# A nanobody against a GGDEF domain, substitution by substitution

The surface we are looking at combines the start of a helix, neighbouring strands and loops, and the tail of the chain. It belongs to a GGDEF domain-containing protein from Photobacterium damselae, and our binder is a nanobody.

Here is the target: MKQILSLLRFEELAYIDPLTKAKNRNAVSDWVRQVVEHSKDMAQPFSVIYIDIDFFKKINDKYGHGRGDEVLAQFANLLRKNIDKTDMLVRWGGEEFVVFCPSTSLGVVAEKAELLREAIAQYQWGNEFSVTCSLGVAQLENEEFNRLMERADEALYKAKERGRNRVEIAWD

And here is the starting nanobody: QVQLVESGGGLVQVGGSLRLSCVVSGSIGSFYIMGWYRQAPGKRREMVADIRSRGRADYAGSVKGRFTISRDNAKKTSYLQMNNVKPEDTGVYYCRLYQRGGYWGQGTQVTVSS

A model of the two together, with the target as the first chain:
Amino acid sequence: MKQILSLLRFEELAYIDPLTKAKNRNAVSDWVRQVVEHSKDMAQPFSVIYIDIDFFKKINDKYGHGRGDEVLAQFANLLRKNIDKTDMLVRWGGEEFVVFCPSTSLGVVAEKAELLREAIAQYQWGNEFSVTCSLGVAQLENEEFNRLMERADEALYKAKERGRNRVEIAWD
Amino acid sequence: QVQLVESGGGLVQVGGSLRLSCVVSGSIGSFYIMGWYRQAPGKRREMVADIRSRGRADYAGSVKGRFTISRDNAKKTSYLQMNNVKPEDTGVYYCRLYQRGGYWGQGTQVTVSS
């Protein structure tokens, strides 16, 4: 019993971010490749949402890394509550998250992203500060996975450039 | 302000056909997605089809091969051609436009009778 629990905890640390309970980037490659290949085989849409917390460095600088960690954890919890069971939430970097959305067209993923943006922006973070995020969305075309991610990242960059707290779409 | 006006809903017999239209009024940019969603009583609103400005269409599996979405960009109009309709196609059909945020029409009832 103790050895089994220790092994399960060790596997959890290898694939789960302990702070946010999102999947870590290491967990992504096999799952996403299988889902992407299935989506291509079944002619089903597949989309991604690339997400970055606005001004996260300022939160850390003003309130300390302890408060920043609390924001990361609650941010991930809000994302998890507002995506479908079939979606995969991944902490991609320090303040970057990705949601992989099988069976999801560009219009649907754009709507999902807007719901996530609203949920983050409208949450009661505290009397003296608020948190928003910027989001870039893309739907898989006849392209490799890495190009899909680049297109979503380019849309995310445009969201930041155009004022943050917004969704941008990787158009055709 | 942007408004979406649906038309074409009504009663249709199983196996029959119906064509829905959605006209966009107001100022919109060059790139936007038009779509159709539906909601049956007691169920969540679901995507039926959407179509991008340059014509790529995506369909829910339950309607693929039976429904066709199209758009006329000059008229700012989308169409949903519903062929070989089934009882499970009954519901309120909502036009959707997404650009920087989303807009919904008020919906049009489609009822499939046997």

Numbering runs sequentially along each chain, with no antibody scheme. Every structure and every change in binding that follows is a prediction, and none is a measurement.

At the outset, the binder's CDR1 rests on target Leu106, Gly107 and Trp171. CDR2 meets target Ser105, Gln139 and Glu141, while CDR3 reaches Ala110, Glu111 and Ile169. Each round applies substitutions to the best design so far and is judged against it.

## Round 1: Arg52→His and Arg54→Tyr

We begin in CDR2 with Arg52→His and Arg54→Tyr, and predicted affinity decreases sharply. Arg52 lies against target Leu106 and forms a salt bridge with Glu141, whereas Arg54 only grazes Asp172. The variant has no reliable pose. Shorter, mostly uncharged histidine probably cannot keep that bridge, though we cannot separate the two changes.

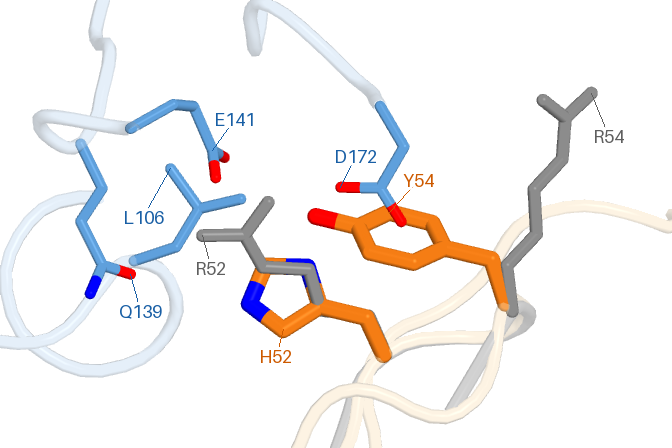
Arg52→His and Arg54→Tyr on the earlier pose near target Glu141 and Asp172, with old side chains gray, new ones orange and target residues blue. These views use one predicted model apiece and draw its polar contacts as dashes; the text follows the consensus of the predictions, so the two can differ.

## Round 2: Ile33→Tyr

Ile33→Tyr, in CDR1, is predicted to be strongly deleterious. Isoleucine nestles against target Leu106, Gly107 and Trp171, and with tyrosine no dependable complex emerges. The ring is plausibly too large for this nonpolar spot.

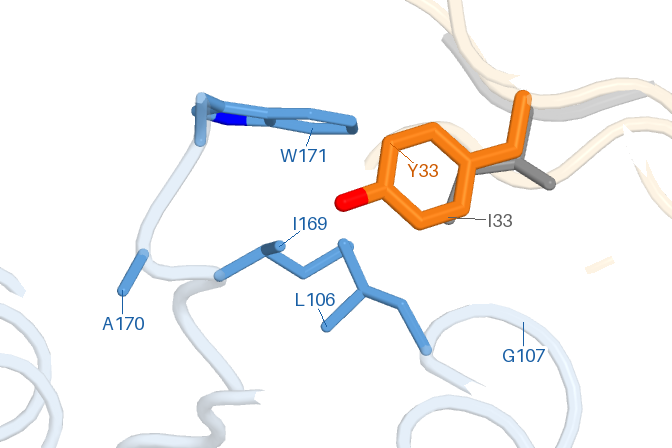
Ile33→Tyr, overlaid on the earlier pose beside target Leu106, Gly107 and Trp171.

## Round 3: Ile33→Asp and Arg56→Lys

Pairing Ile33→Asp with Arg56→Lys is far inferior by the score, and the pose is uncertain. Aspartate would bring charge into the nonpolar patch we just saw. Lysine keeps its charge but may not reproduce how Arg56, in CDR2, leans on target Gln139 while pairing with Glu141. Either could be responsible.

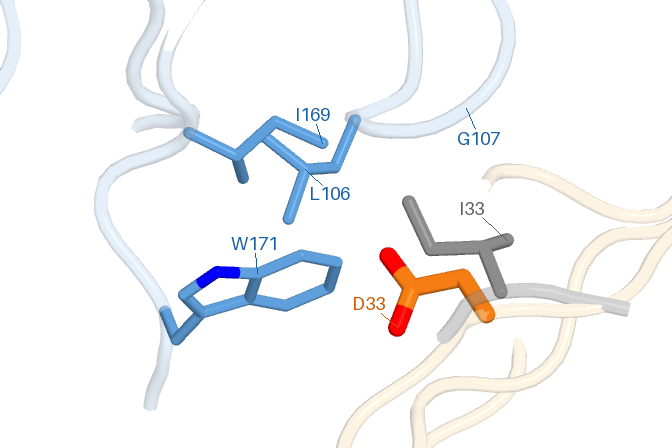
Ile33→Asp on the earlier pose, near target Leu106 and Trp171.

## Round 4: Arg56→Ile and Asp58→Leu

With Arg56→Ile and Asp58→Leu, predicted affinity falls steeply. Asp58, also in CDR2, touches target Ser105 and hydrogen-bonds to Gln139. The new complex cannot be placed with confidence, but hydrocarbon side chains can supply neither that bond nor the Arg56 salt bridge.

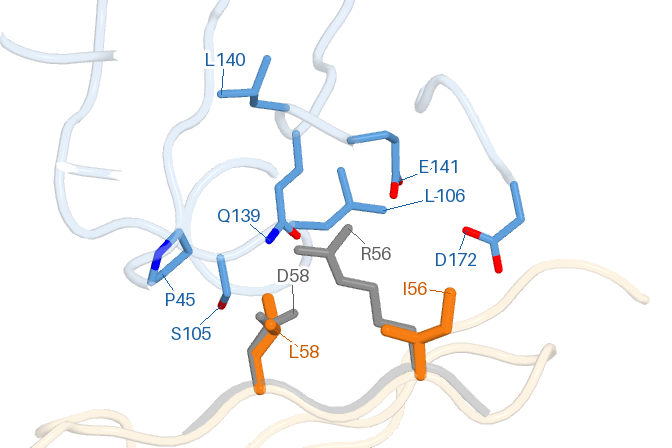
Arg56→Ile and Asp58→Leu on the earlier pose, near target Ser105, Gln139 and Glu141.

## Round 5: Arg54→Ser

Arg54→Ser is predicted to be neutral, so we do not keep it. A glancing contact with target Asp172 gives way to no lasting contact, suggesting that this arginine contributes little.

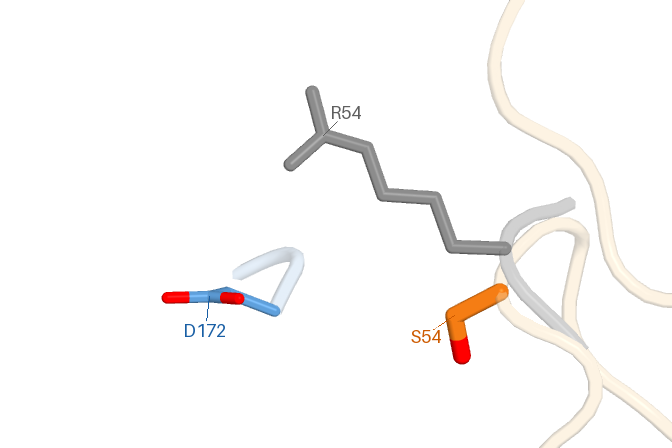
Arg54→Ser beside target Asp172.

## Round 6: Arg56→Tyr

For Arg56→Tyr, we see a large decrease in predicted affinity, with no trustworthy pose. This time position 56 changes alone, so the loss belongs to it. Tyrosine might cover target Gln139, but it has no positive charge to offer Glu141.

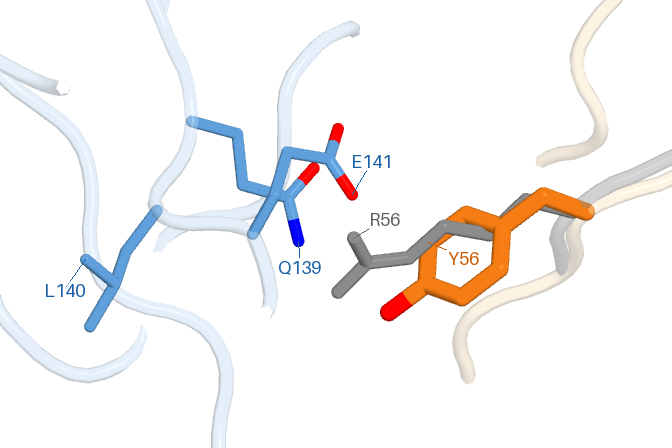
Arg56→Tyr on the earlier pose, beside target Gln139, Leu140 and Glu141.

## Round 7: Arg54→Lys and Gly102→Ala

Together, Arg54→Lys and Gly102→Ala are predicted to be beneficial, and we carry both forward. Lys54 settles against target Asp172, which arginine only brushed. Position 102, in CDR3, makes no steady target contact either way. Closer packing might help, or alanine might stiffen the loop; the pair does not tell us which.

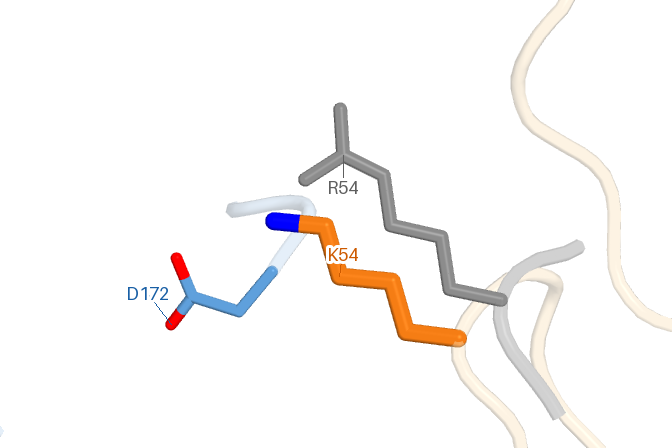
Arg54→Lys next to target Asp172.

## Round 8: Arg96→Lys and Arg100→Val

In CDR3, Arg96→Lys with Arg100→Val proves far inferior by the score. Lys96 keeps the salt bridge to target Glu111 but loses arginine's hydrogen bond to the Gly107 backbone. Val100 leaves the target, removing a like-charge encounter with its Arg166. That relief ought to help, so I suspect the lost bond, which arginine's branched tip can make alongside the bridge.

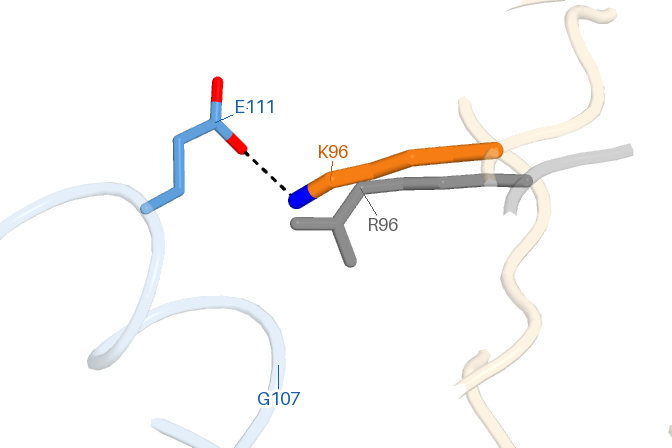
Arg96→Lys beside target Gly107 and Glu111.

## Round 9: Asp50→Glu and Tyr98→Arg

Next come Asp50→Glu and Tyr98→Arg, and predicted affinity drops a long way. In CDR2, Glu50 retains the hydrogen bond to target Ser105 and adds bonds to the Leu106 and Gly107 backbone. In CDR3, Arg98 trades packing on target Ala110 and Ile169 for a salt bridge with Glu111. Binder Ile33 also slips off Gly107. The new polar contacts may not repay the lost packing and the cost of shedding water.

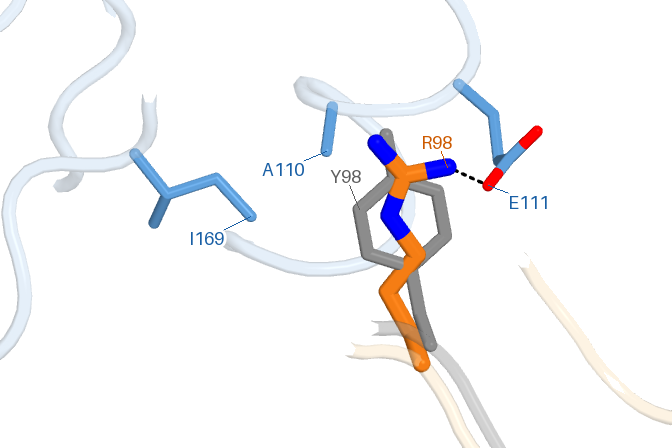
Tyr98→Arg among target Ala110, Glu111 and Ile169.

## Round 10: Asp50→Phe and Tyr98→Phe

The combination of Asp50→Phe and Tyr98→Phe is predicted to be highly deleterious, and yields no credible pose. Position 98 loses only a hydroxyl, while position 50 swaps its hydrogen bond to target Ser105 for a bulky ring. The latter seems the likelier cause.

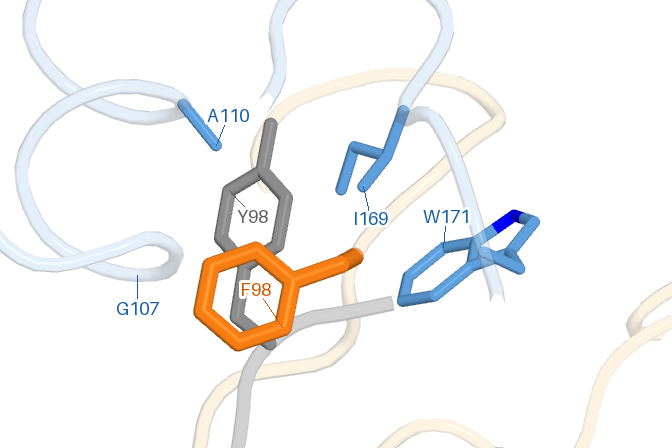
Tyr98→Phe near target Ala110, Ile169 and Trp171.

## Round 11: Phe31→Leu and Asp50→Met

Predicted affinity decreases greatly with Phe31→Leu and Asp50→Met, and the pose is again unresolved. Leucine would offer target Trp171 less surface than the CDR1 phenylalanine does, and methionine is a poor partner for Ser105. Neither effect is isolated here.

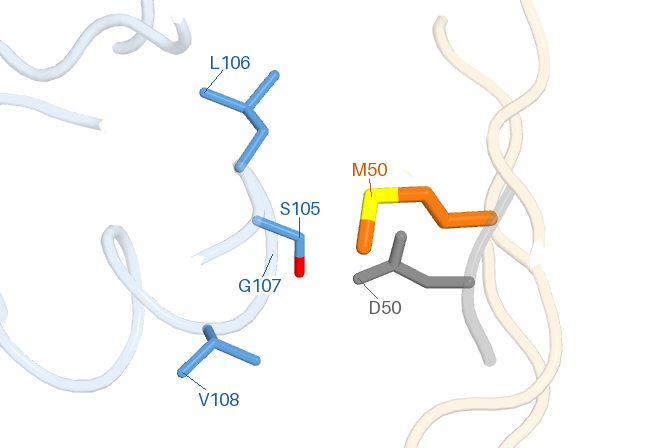
Asp50→Met on the earlier pose, facing target Ser105 through Val108.

## Round 12: Asp50→Trp

On its own, Asp50→Trp is far inferior by the score, with no convincing pose. Tryptophan replaces the carboxylate that bonds to target Ser105. Every larger residue tried here, even glutamate, accompanies a heavy loss, so I infer that the site needs something short as well as polar.

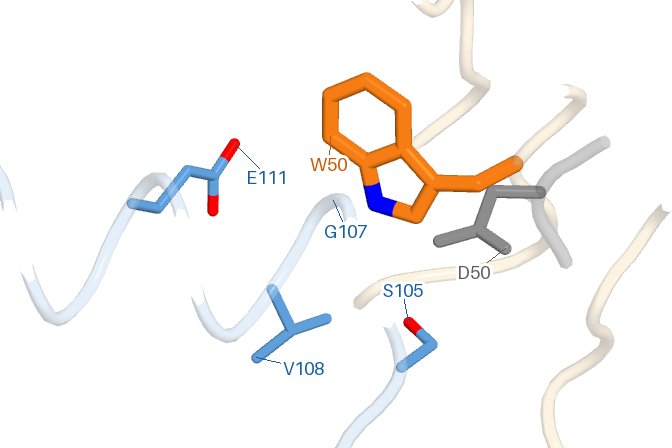
Asp50→Trp on the earlier pose, near target Ser105, Gly107 and Val108.

## Round 13: Lys54→Arg and Arg56→Asn

Lys54→Arg plus Arg56→Asn brings a large fall in predicted affinity. Position 54 still rests on target Asp172. Asn56, however, only skims Glu141 and Asp172, giving up the salt bridge, the packing on Gln139 and a hydrogen bond to the Leu140 backbone. Those losses point to position 56.

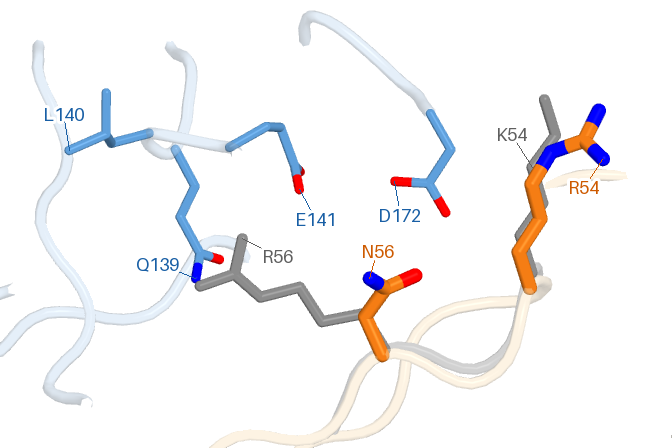
Lys54→Arg and Arg56→Asn near target Gln139, Glu141 and Asp172.

## Round 14: Arg52→Lys and Gln99→Phe

Arg52→Lys with Gln99→Phe is predicted to be deleterious. Lys52 preserves the contacts with target Leu106 and Glu141 and also touches Asp172, but binder Arg56 comes off Gln139. In CDR3, Phe99 loses glutamine's faint contacts with target Ile169 and Trp171, and Arg100 moves away from target Arg166. These shifts give no clear explanation.

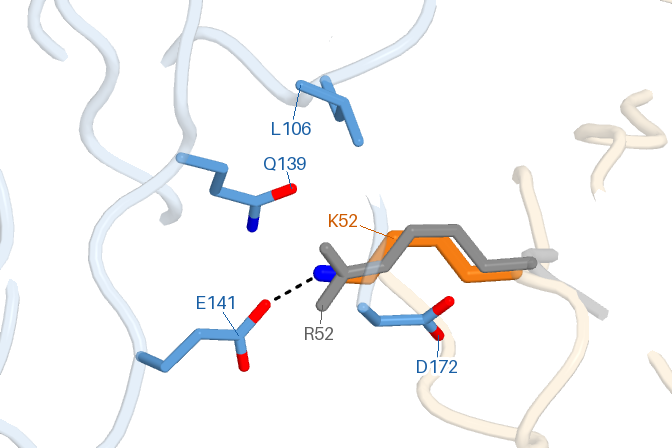
Arg52→Lys among target Leu106, Gln139, Glu141 and Asp172.

## Round 15: Phe31→Arg and Tyr32→Glu

Back in CDR1, Phe31→Arg and Tyr32→Glu increase predicted affinity, and both join the best design so far. Arg31 lies on target Trp171 as phenylalanine did, perhaps with a cation–π attraction, while position 32 remains marginal. Binder Arg52 gains a hydrogen bond to target Gln139, but Ile33, Lys54 and Arg56 lose their packing on target Gly107, Asp172 and Gln139, respectively. With such a mixed exchange, neither substitution earns sole credit.

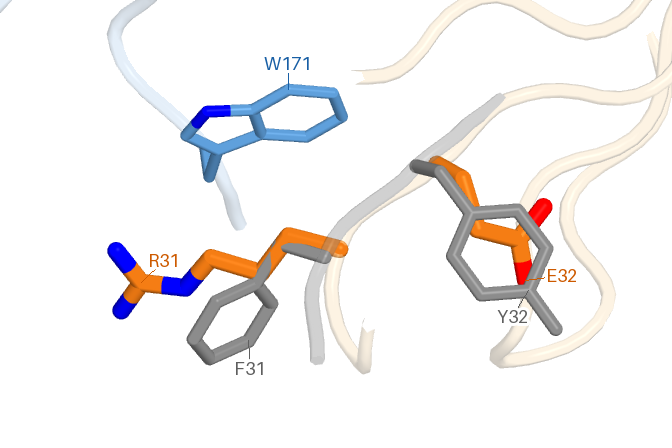
Phe31→Arg and Tyr32→Glu beside target Trp171.

## Round 16: Tyr98→Leu

Tyr98→Leu is superior by the score, and we keep it. Leucine stays against target Ile169 but no longer reaches Ala110. The contacts alone do not explain the gain, though a compact aliphatic side chain may fit Ile169 more comfortably.

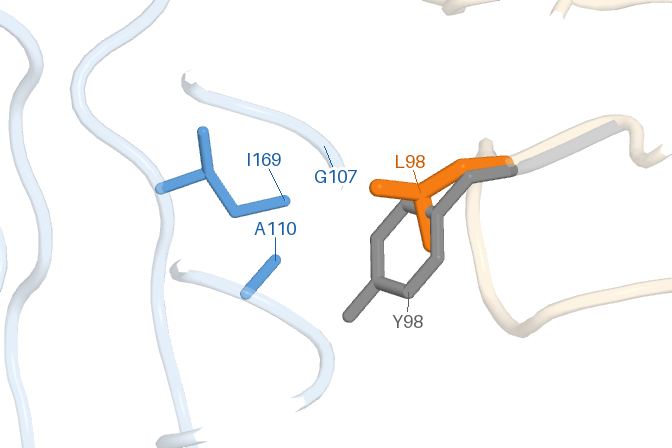
Tyr98→Leu near target Gly107, Ala110 and Ile169.

## Round 17: Arg52→Lys and Leu98→Gln

With Arg52→Lys and Leu98→Gln, predicted affinity decreases, so neither is kept. Arg52 by now bridges both target Glu141 and Asp172; lysine loses Asp172 while holding the other contacts. Gln98 still touches target Ile169, but brings a polar group to a nonpolar partner. Elsewhere, binder Lys64 loses its bond to the target's Met42 backbone, Arg96 its packing on Gly107, and Arg100 its proximity to Arg162. Both substitutions could contribute.

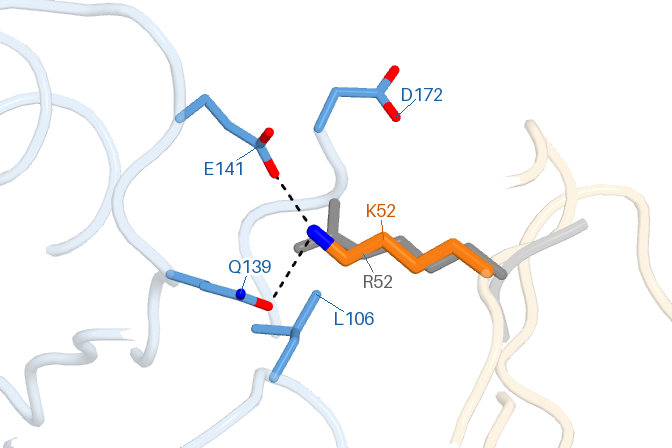
Arg52→Lys beside target Leu106, Gln139, Glu141 and Asp172.

## What this target asks of a binder

The best design overall comes from round 16 and carries Phe31→Arg, Tyr32→Glu, Arg54→Lys, Tyr98→Leu and Gly102→Ala. Its interface is confidently modelled, and its predicted affinity is far above that of the start.

Here is its sequence: QVQLVESGGGLVQVGGSLRLSCVVSGSIGSREIMGWYRQAPGKRREMVADIRSKGRADYAGSVKGRFTISRDNAKKTSYLQMNNVKPEDTGVYYCRLLQRGAYWGQGTQVTVSS

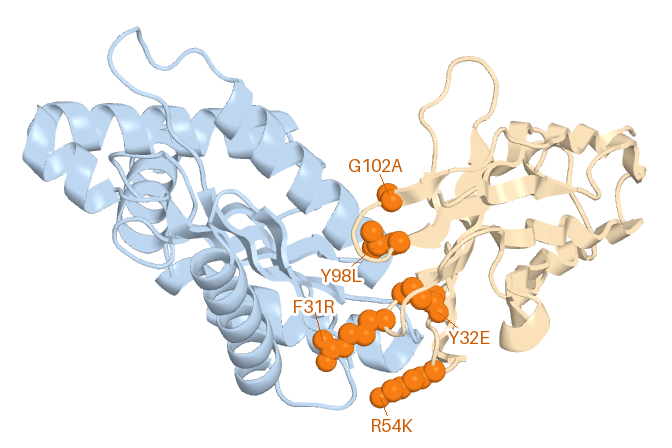
The final complex, with the target pale blue, the binder pale orange and side chains that differ from the start as orange spheres.

The predictions favor arginines at binder positions 52 and 56, facing target Glu141, and at 96, facing Glu111. Each adds a hydrogen bond to its salt bridge, and no variant with lysine there does as well, although lysine is never tried alone. They also favor short acids at 50 and 58, bonding to target Ser105 and Gln139.

For packing, they favor compact hydrophobes, with Ile33 on target Leu106 and Trp171 and Leu98 on Ile169, while Trp171 also accepts Arg31, introduced with Glu32. The framework contacts, Met47 on target Val108 and Lys64 on the Met42 and Ala43 backbone, remain untested. Position 54 looks tolerant, and the repulsion between Arg100 and target Arg162 and Arg166 is an open question.

What the predictions would have us avoid is added bulk at 33 or 50, loss of the interface arginines, and new polar contacts bought at the expense of nonpolar packing.